Engineer: The target is an MqsR family toxin from a type II toxin-antitoxin system in Spirochaetota: MNNIIAAQLFIQRLKPLLEQNKVVFDPRNQKTMRFLLEEDMDESDVFEYLRKLDSSNYYDGPKADRNGEAGDIMMFLYPYEKTRIYIKLKIWTDKNGDFGAVISFHEEGDYD

The starting binder is an antibody Fv: VH: QVQLQESGPGLVKPSQTLSLTCSFSGFSLSTADVVDGWIRQPSGKGLEWLAYIYSGGLPFYNPSLKSRLTISKDTSKNQVSLKITSVTAADTAVYFCARLRIGKTDYWGQGTLVTVSS VL: DIQMTQSTSSLSASVGDRVTITCRASQRGEISVAWYQQKPGKAVKLLIYYTDILQSGVPSRFSGSGSGTDYTLTISSLQQEDFATYFCQQVSFISFTFGQGTKLEIK

A model of the two together, with the target as the first chain:
Amino acid sequence: MNNIIAAQLFIQRLKPLLEQNKVVFDPRNQKTMRFLLEEDMDESDVFEYLRKLDSSNYYDGPKADRNGEAGDIMMFLYPYEKTRIYIKLKIWTDKNGDFGAVISFHEEGDYD
Amino acid sequence: QVQLQESGPGLVKPSQTLSLTCSFSGFSLSTADVVDGWIRQPSGKGLEWLAYIYSGGLPFYNPSLKSRLTISKDTSKNQVSLKITSVTAADTAVYFCARLRIGKTDYWGQGTLVTVSS
Amino acid sequence: DIQMTQSTSSLSASVGDRVTITCRASQRGEISVAWYQQKPGKAVKLLIYYTDILQSGVPSRFSGSGSGTDYTLTISSLQQEDFATYFCQQVSFISFTFGQGTKLEIK
């Protein structure tokens, strides 16, 4: 229950960042890159899915970054064809403002 | 067609501020999820990243040079600028601007030579 | 900050050789490694990104691999046009560090 409310608040923070071009891709995630290439998706396709997120897509979080980096992590599952897309997002604040990142965007079950 | 063009002074005296501008065509600086920045190469030496700025304005600097660097962008002019303060002969190099998309730097300018000499 | 080390600054080889160029990261972690080719008077050319993905238009004799701290670029059968300097680069949100470069020369 508290995690569903946390997901809602996270999404409320995310939406303005998308509008401001303050959401970027984690350049370290090979699984995401492969998925985007296989599905012929680009960044604008990904951001369109992110704009459709709501708390019903909640899967897990909030969590700290496992690499010890700053930020709040939230995970979602979004229906896609005959499976779901695993979406892992990060939001952080520093001296330059608020920013977001797509950490993972790939088929469910294809974890590290 | 995407093009990146560096503009710089050619010659700068020691202790002055080096200013560089990168102009983009074929891409907009308001494009989501792009990172623009600067890389330099002293003659006969390797590549050294200097600074990058994310879409939306988040800057990152090479820690070894951080106190002397300022990167900024002007989306209305489609330009990214770099300043390097207190230059020395060690700052003589070819300076490239570059664009990174989805974890790869796949657009490079031709480079502009900057010489620091009295 | 993650440093990338190319311990071999210069490598001699002949046309037809299999060549491997090595790059080592200073720490473990999830990193994205890219490989670049530079020739005098030519634009820097991206070969490999995300460690093992071949850039469009790059010949299939080039391949990349690695994990953890150790990354390699392999040229399976060296061609005359492949004599150049090769750089690895790690890419993260906050750091874009290049290796020192490996110059591939004619033996």

With each chain numbered sequentially, what does the site look like?

Analyst: It centres on the target's strand and loop from Val24 to Arg28, flanked by helix residues such as Met33 and Phe47 and strand residues Trp92 and Phe99. All structures and binding outcomes here are predicted, not measured.

Engineer: The first round is heavy-chain S55N, where the CDR-H2 serine grazes target Asn21. What happens?

Analyst: Predicted binding is about the same, so the starting design stays. Asparagine also only brushes Asn21, and small contacts gained elsewhere make no evident difference.

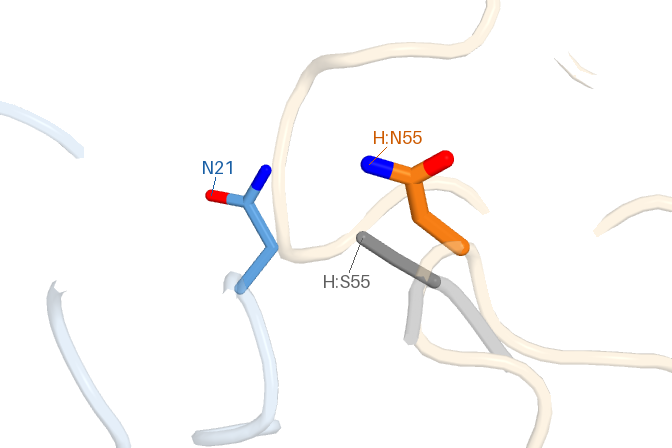
Heavy-chain S55N beside target Asn21, with the old side chain gray, the new one orange and the target blue. The close-ups each come from a single predicted structure, whose polar contacts are dashed; the description keeps to bonds found in a majority of the models.

Engineer: What about heavy-chain D36V with light-chain F93Y? Asp36 has no consistent target contact, while Phe93 in CDR-L3 rests on target Val24, Asp26 and Pro27.

Analyst: The pair is predicted to bind better and becomes the best design so far. Tyr93 lies against target Val24, Asp26, Trp92 and Ala101 and hydrogen-bonds to Glu69 and Lys90. Its hydroxyl plausibly satisfies polar groups that phenylalanine cannot. Val36 stays off the target but may share the credit.

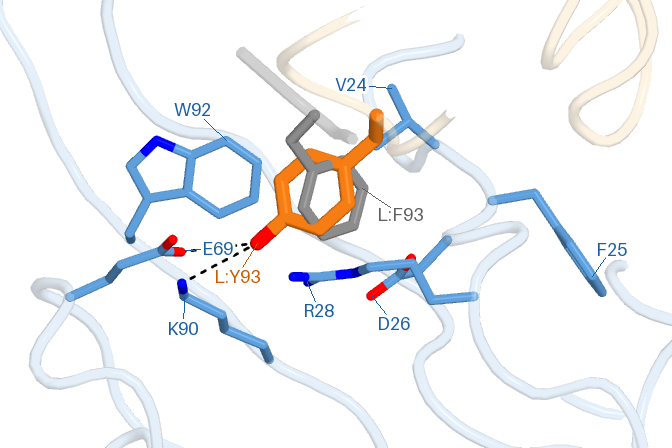
Light-chain F93Y among target Val24, Asp26, Glu69, Lys90 and Trp92.

Engineer: Building on that, heavy-chain Y54D replaces a CDR-H2 ring lying on target Val24.

Analyst: It is expected to be a far weaker binder and is dropped. No reliable bound arrangement emerges. A short, charged side chain is probably poor cover for a hydrophobic valine.

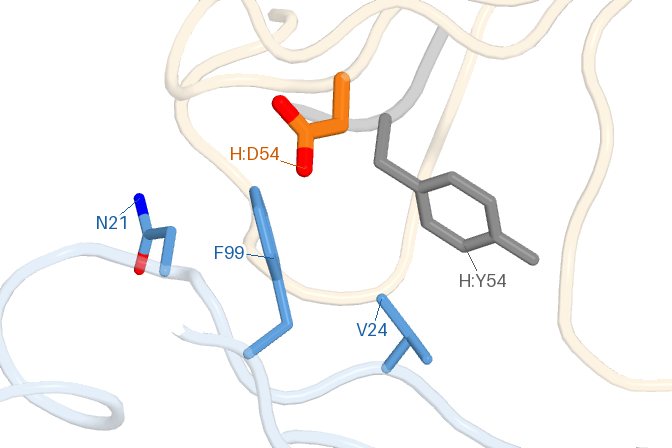
Heavy-chain Y54D laid onto the earlier pose, with target Asn21, Val24 and Phe99.

Engineer: And light-chain Y50L with V91Y? Tyr50 in CDR-L2 touches target Met33 and makes a backbone hydrogen bond to Gln30. Val91 in CDR-L3 skims Pro27 and Arg28.

Analyst: They come out behind in the prediction, so neither stays. Leu50 keeps the Met33 contact without the Gln30 bond, and Tyr91 rests on Pro27. The lost bond may matter, though either change could be responsible.

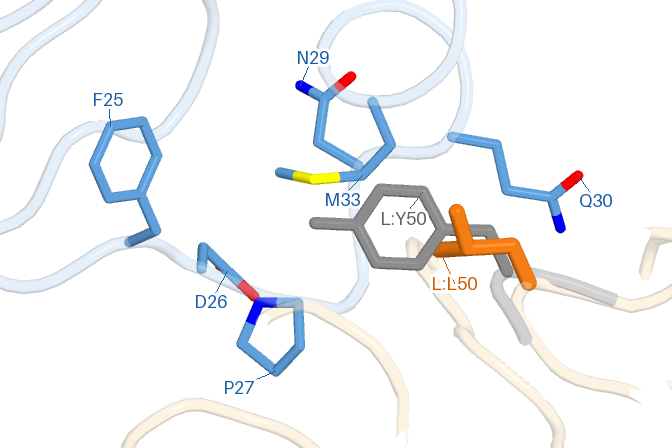
Light-chain Y50L near target Pro27, Gln30 and Met33.

Engineer: Light-chain S92G removes a CDR-L3 side chain that leans on target Arg28. Does that register?

Analyst: The prediction is essentially level, and serine stays. Glycine only grazes Pro27 and Arg28, while light-chain Tyr93 picks up target Ile103, perhaps compensating.

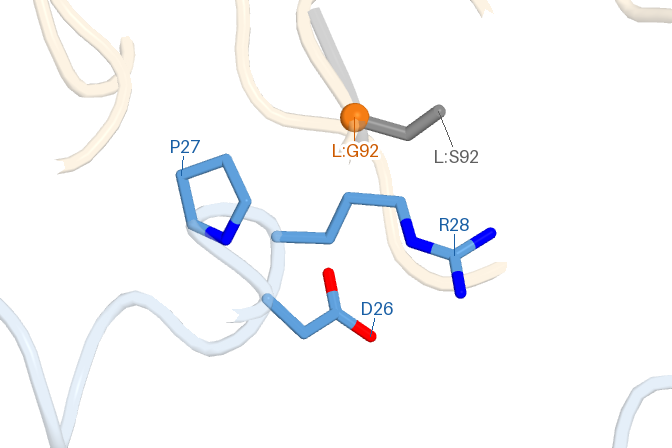
Light-chain S92G beside target Asp26, Pro27 and Arg28.

Engineer: Next are heavy-chain A32Y and D33G, in CDR-H1. Ala32 touches target Asn21 and Phe47. Asp33 contacts Val24 and Phe25, hydrogen-bonding to the latter's backbone.

Analyst: Expected binding hardly moves, and the pair is not kept. Tyr32 retains alanine's partners and adds a hydrogen bond to the target's Leu18 backbone, while Gly33 merely brushes Glu43. A gain may be cancelling a loss.

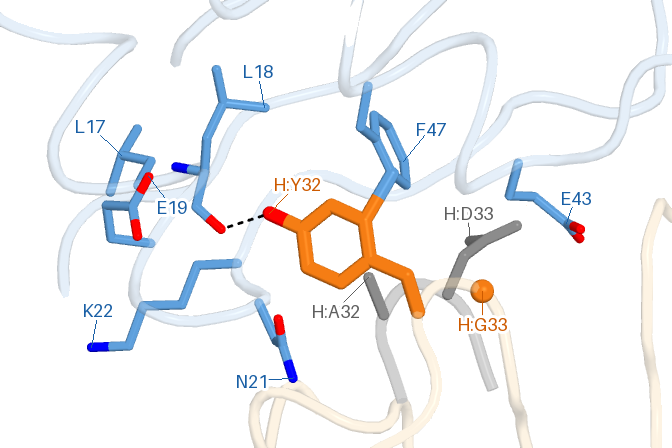
Heavy-chain A32Y and D33G with target Leu18, Asn21, Glu43 and Phe47.

Engineer: What of heavy-chain A32Q with G56E? Ala32 sits against target Asn21 and Phe47, and Gly56 in CDR-H2 bonds backbone to backbone with Asn21.

Analyst: This variant is predicted to bind far worse and is set aside. It has no dependable placement from which to read contacts. Either longer side chain might crowd the area around Asn21.

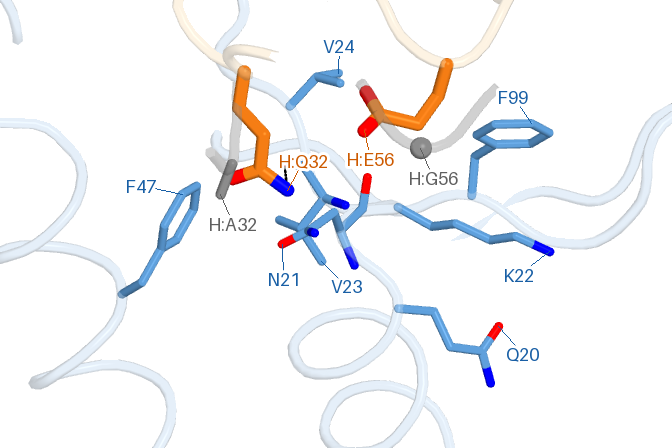
Heavy-chain A32Q and G56E with target Gln20, Asn21, Lys22 and Phe47.

Engineer: And heavy-chain G56T alone, at that same backbone bond to target Asn21?

Analyst: It falls far behind in the prediction, again without a trustworthy pose, so glycine stays. Changing this position is enough on its own, probably because the close backbone approach needs glycine's small size or flexibility.

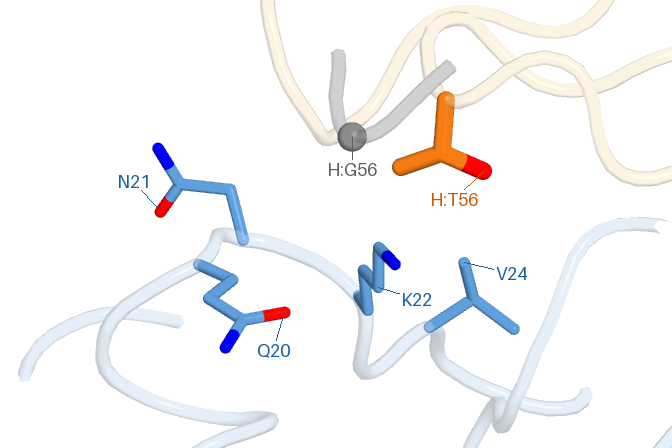
Heavy-chain G56T near target Gln20, Asn21, Lys22 and Val24.

Engineer: This round pairs heavy-chain T31L and D33K. Thr31 just reaches target Asn21, and Asp33 has its contacts with Val24 and Phe25, including the hydrogen bond.

Analyst: A much weaker binder is expected, and both are discarded. The complex is too uncertain to show why. Asp33 gives way to glycine in an earlier pair without net cost, so added bulk or positive charge is a possible cause.

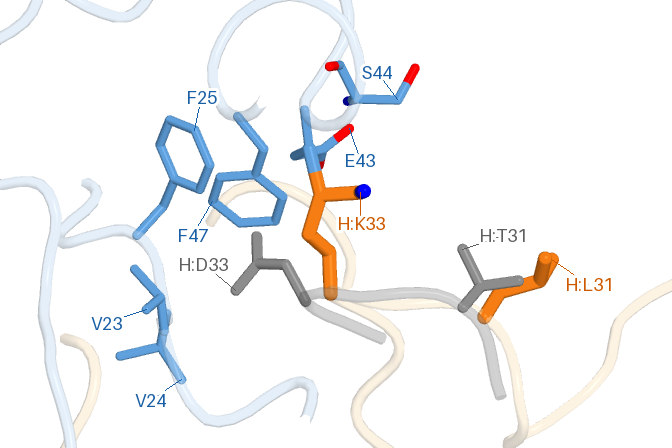
Heavy-chain T31L and D33K with target Val24, Phe25, Glu43 and Phe47.

Engineer: How about light-chain S32W? That CDR-L1 serine touches target Pro27 and hydrogen-bonds to its backbone.

Analyst: It is predicted to bind worse and is not adopted. The pose shifts, with Trp32 bonding to target Gln30 and lying on Met33. New contacts form, including a salt bridge from light-chain Glu30 to target Arg34, but heavy-chain Asp33 loses target Phe25. The large ring seems to displace a better fit.

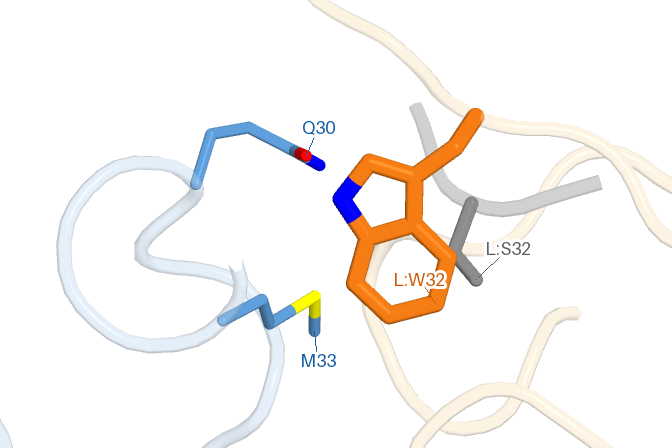
Light-chain S32W with target Gln30 and Met33, the old binder laid onto the new pose.

Engineer: Now take heavy-chain A32P and G56A. Both old residues meet target Asn21, and Ala32 also meets Phe47.

Analyst: The prediction puts this behind the best design so far, which stands. Pro32 keeps both contacts, while Ala56 touches target Lys22 and lacks the Asn21 backbone bond. That fits a need for glycine, although proline may contribute.

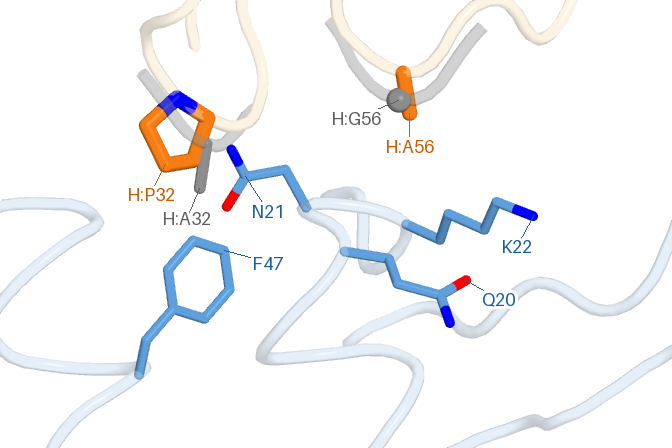
Heavy-chain A32P and G56A with target Gln20, Asn21, Lys22 and Phe47.

Engineer: Heavy-chain P59E replaces a CDR-H2 proline resting on target Asn96. How does it fare?

Analyst: It is expected to be a stronger binder and is carried forward. Glu59 has no persistent target contact in this model, so the contacts leave the gain unexplained.

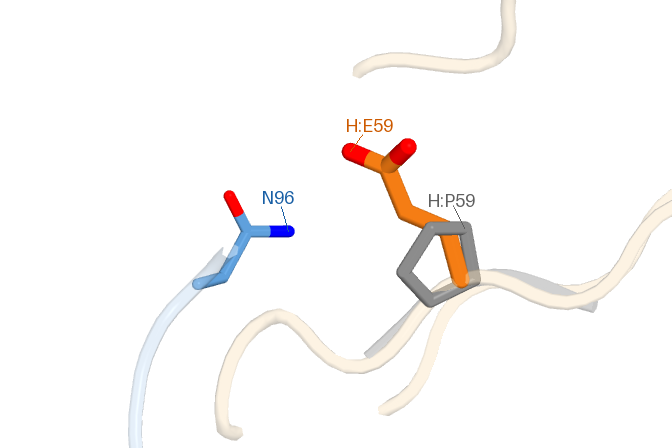
Heavy-chain P59E near target Asn96.

Engineer: From there, what about heavy-chain A32V with light-chain T51I? Ala32 contacts target Asn21 and Phe47, and Thr51 in CDR-L2 grazes Gln30.

Analyst: Together they are predicted to bind worse, and neither is retained. Ile51 settles against Gln30, but Val32 keeps only Phe47, and heavy-chain Ile102 loses target Phe25. Extra bulk at either position may disturb the fit.

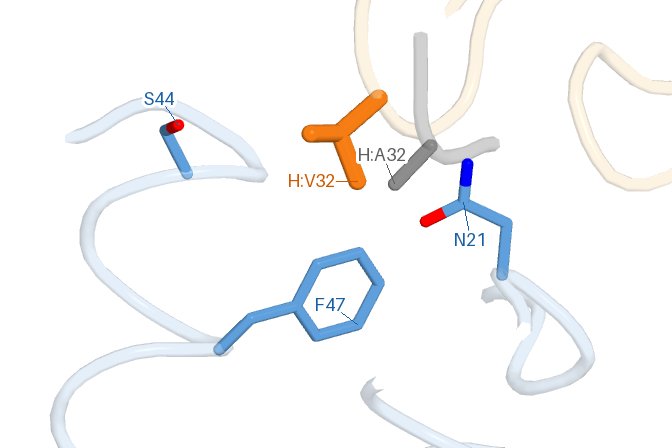
Heavy-chain A32V with target Asn21, Ser44 and Phe47.

Engineer: And heavy-chain L58V, where the CDR-H2 leucine lies against target Trp92 and Phe99?

Analyst: That comes out behind in the prediction, so leucine stays. Valine touches only Phe99 and is probably too short to span both rings.

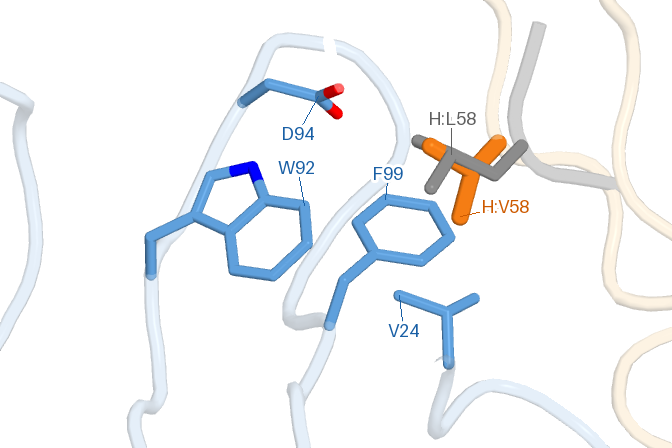
Heavy-chain L58V with target Val24, Trp92, Asp94 and Phe99.

Engineer: Heavy-chain F60V changes a CDR-H2 residue with no regular target contact. What follows?

Analyst: It is predicted to bind far better and becomes the best design so far. Valine has no regular contact either, so the interface offers no direct explanation. The smaller side chain might let the loop settle differently.

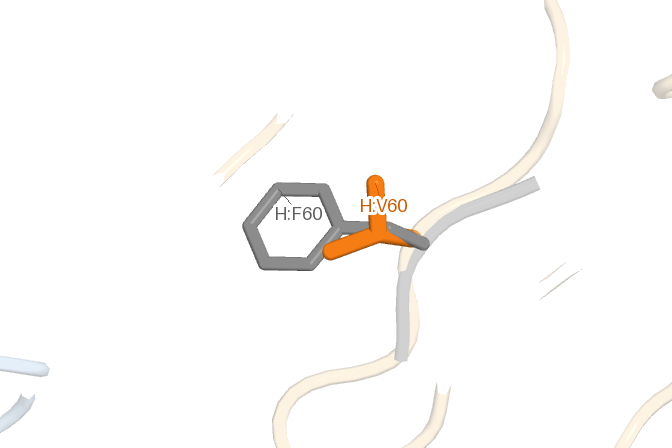
Heavy-chain F60V, with no target residue close enough to draw.

Engineer: What about heavy-chain E59T with L100N? Glu59 now forms a salt bridge with target Lys95, while Leu100 in CDR-H3 has no lasting contact.

Analyst: The designs are roughly tied in the prediction, so neither change is taken. Thr59 hydrogen-bonds to target Asn96, and Asn100 stays off the target. One polar contact may substitute for another.

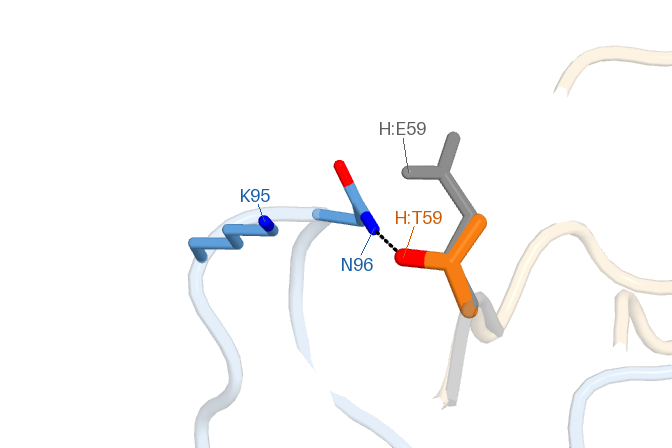
Heavy-chain E59T beside target Lys95 and Asn96.

Engineer: Which design is best overall?

Analyst: The one carrying heavy-chain D36V, P59E and F60V with light-chain F93Y, predicted to bind far better than the start: VH: QVQLQESGPGLVKPSQTLSLTCSFSGFSLSTADVVVGWIRQPSGKGLEWLAYIYSGGLEVYNPSLKSRLTISKDTSKNQVSLKITSVTAADTAVYFCARLRIGKTDYWGQGTLVTVSS VL: DIQMTQSTSSLSASVGDRVTITCRASQRGEISVAWYQQKPGKAVKLLIYYTDILQSGVPSRFSGSGSGTDYTLTISSLQQEDFATYFCQQVSYISFTFGQGTKLEIK

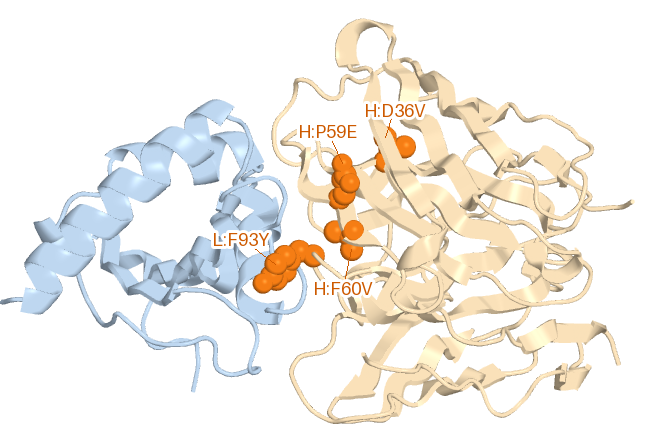
The final complex, target pale blue and binder pale orange, with side chains that differ from the start as orange spheres.

Engineer: So what does this target want from a binder?

Analyst: The predictions favor hydrophobic cover edged with polar contacts. That means an aromatic ring at heavy-chain 54 on target Val24, and leucine's reach at heavy-chain 58 across Trp92 and Phe99. Light-chain Tyr93 bonds to target Glu69 and Lys90, though its benefit is seen only alongside heavy-chain D36V. Light-chain Tyr50 and heavy-chain Ile102 cover target Met33, while light-chain Asp52 and heavy-chain Arg101 form salt bridges with target Arg34 and Glu43 respectively.

They also favor glycine at heavy-chain 56 and a small serine at light-chain 32, both bonding to the target's backbone. Heavy-chain 59 suits glutamate or perhaps threonine, and heavy-chain 60 prefers valine to phenylalanine. They argue against adding bulk at those close backbone approaches, putting aspartate at heavy-chain 54, or shortening heavy-chain Leu58.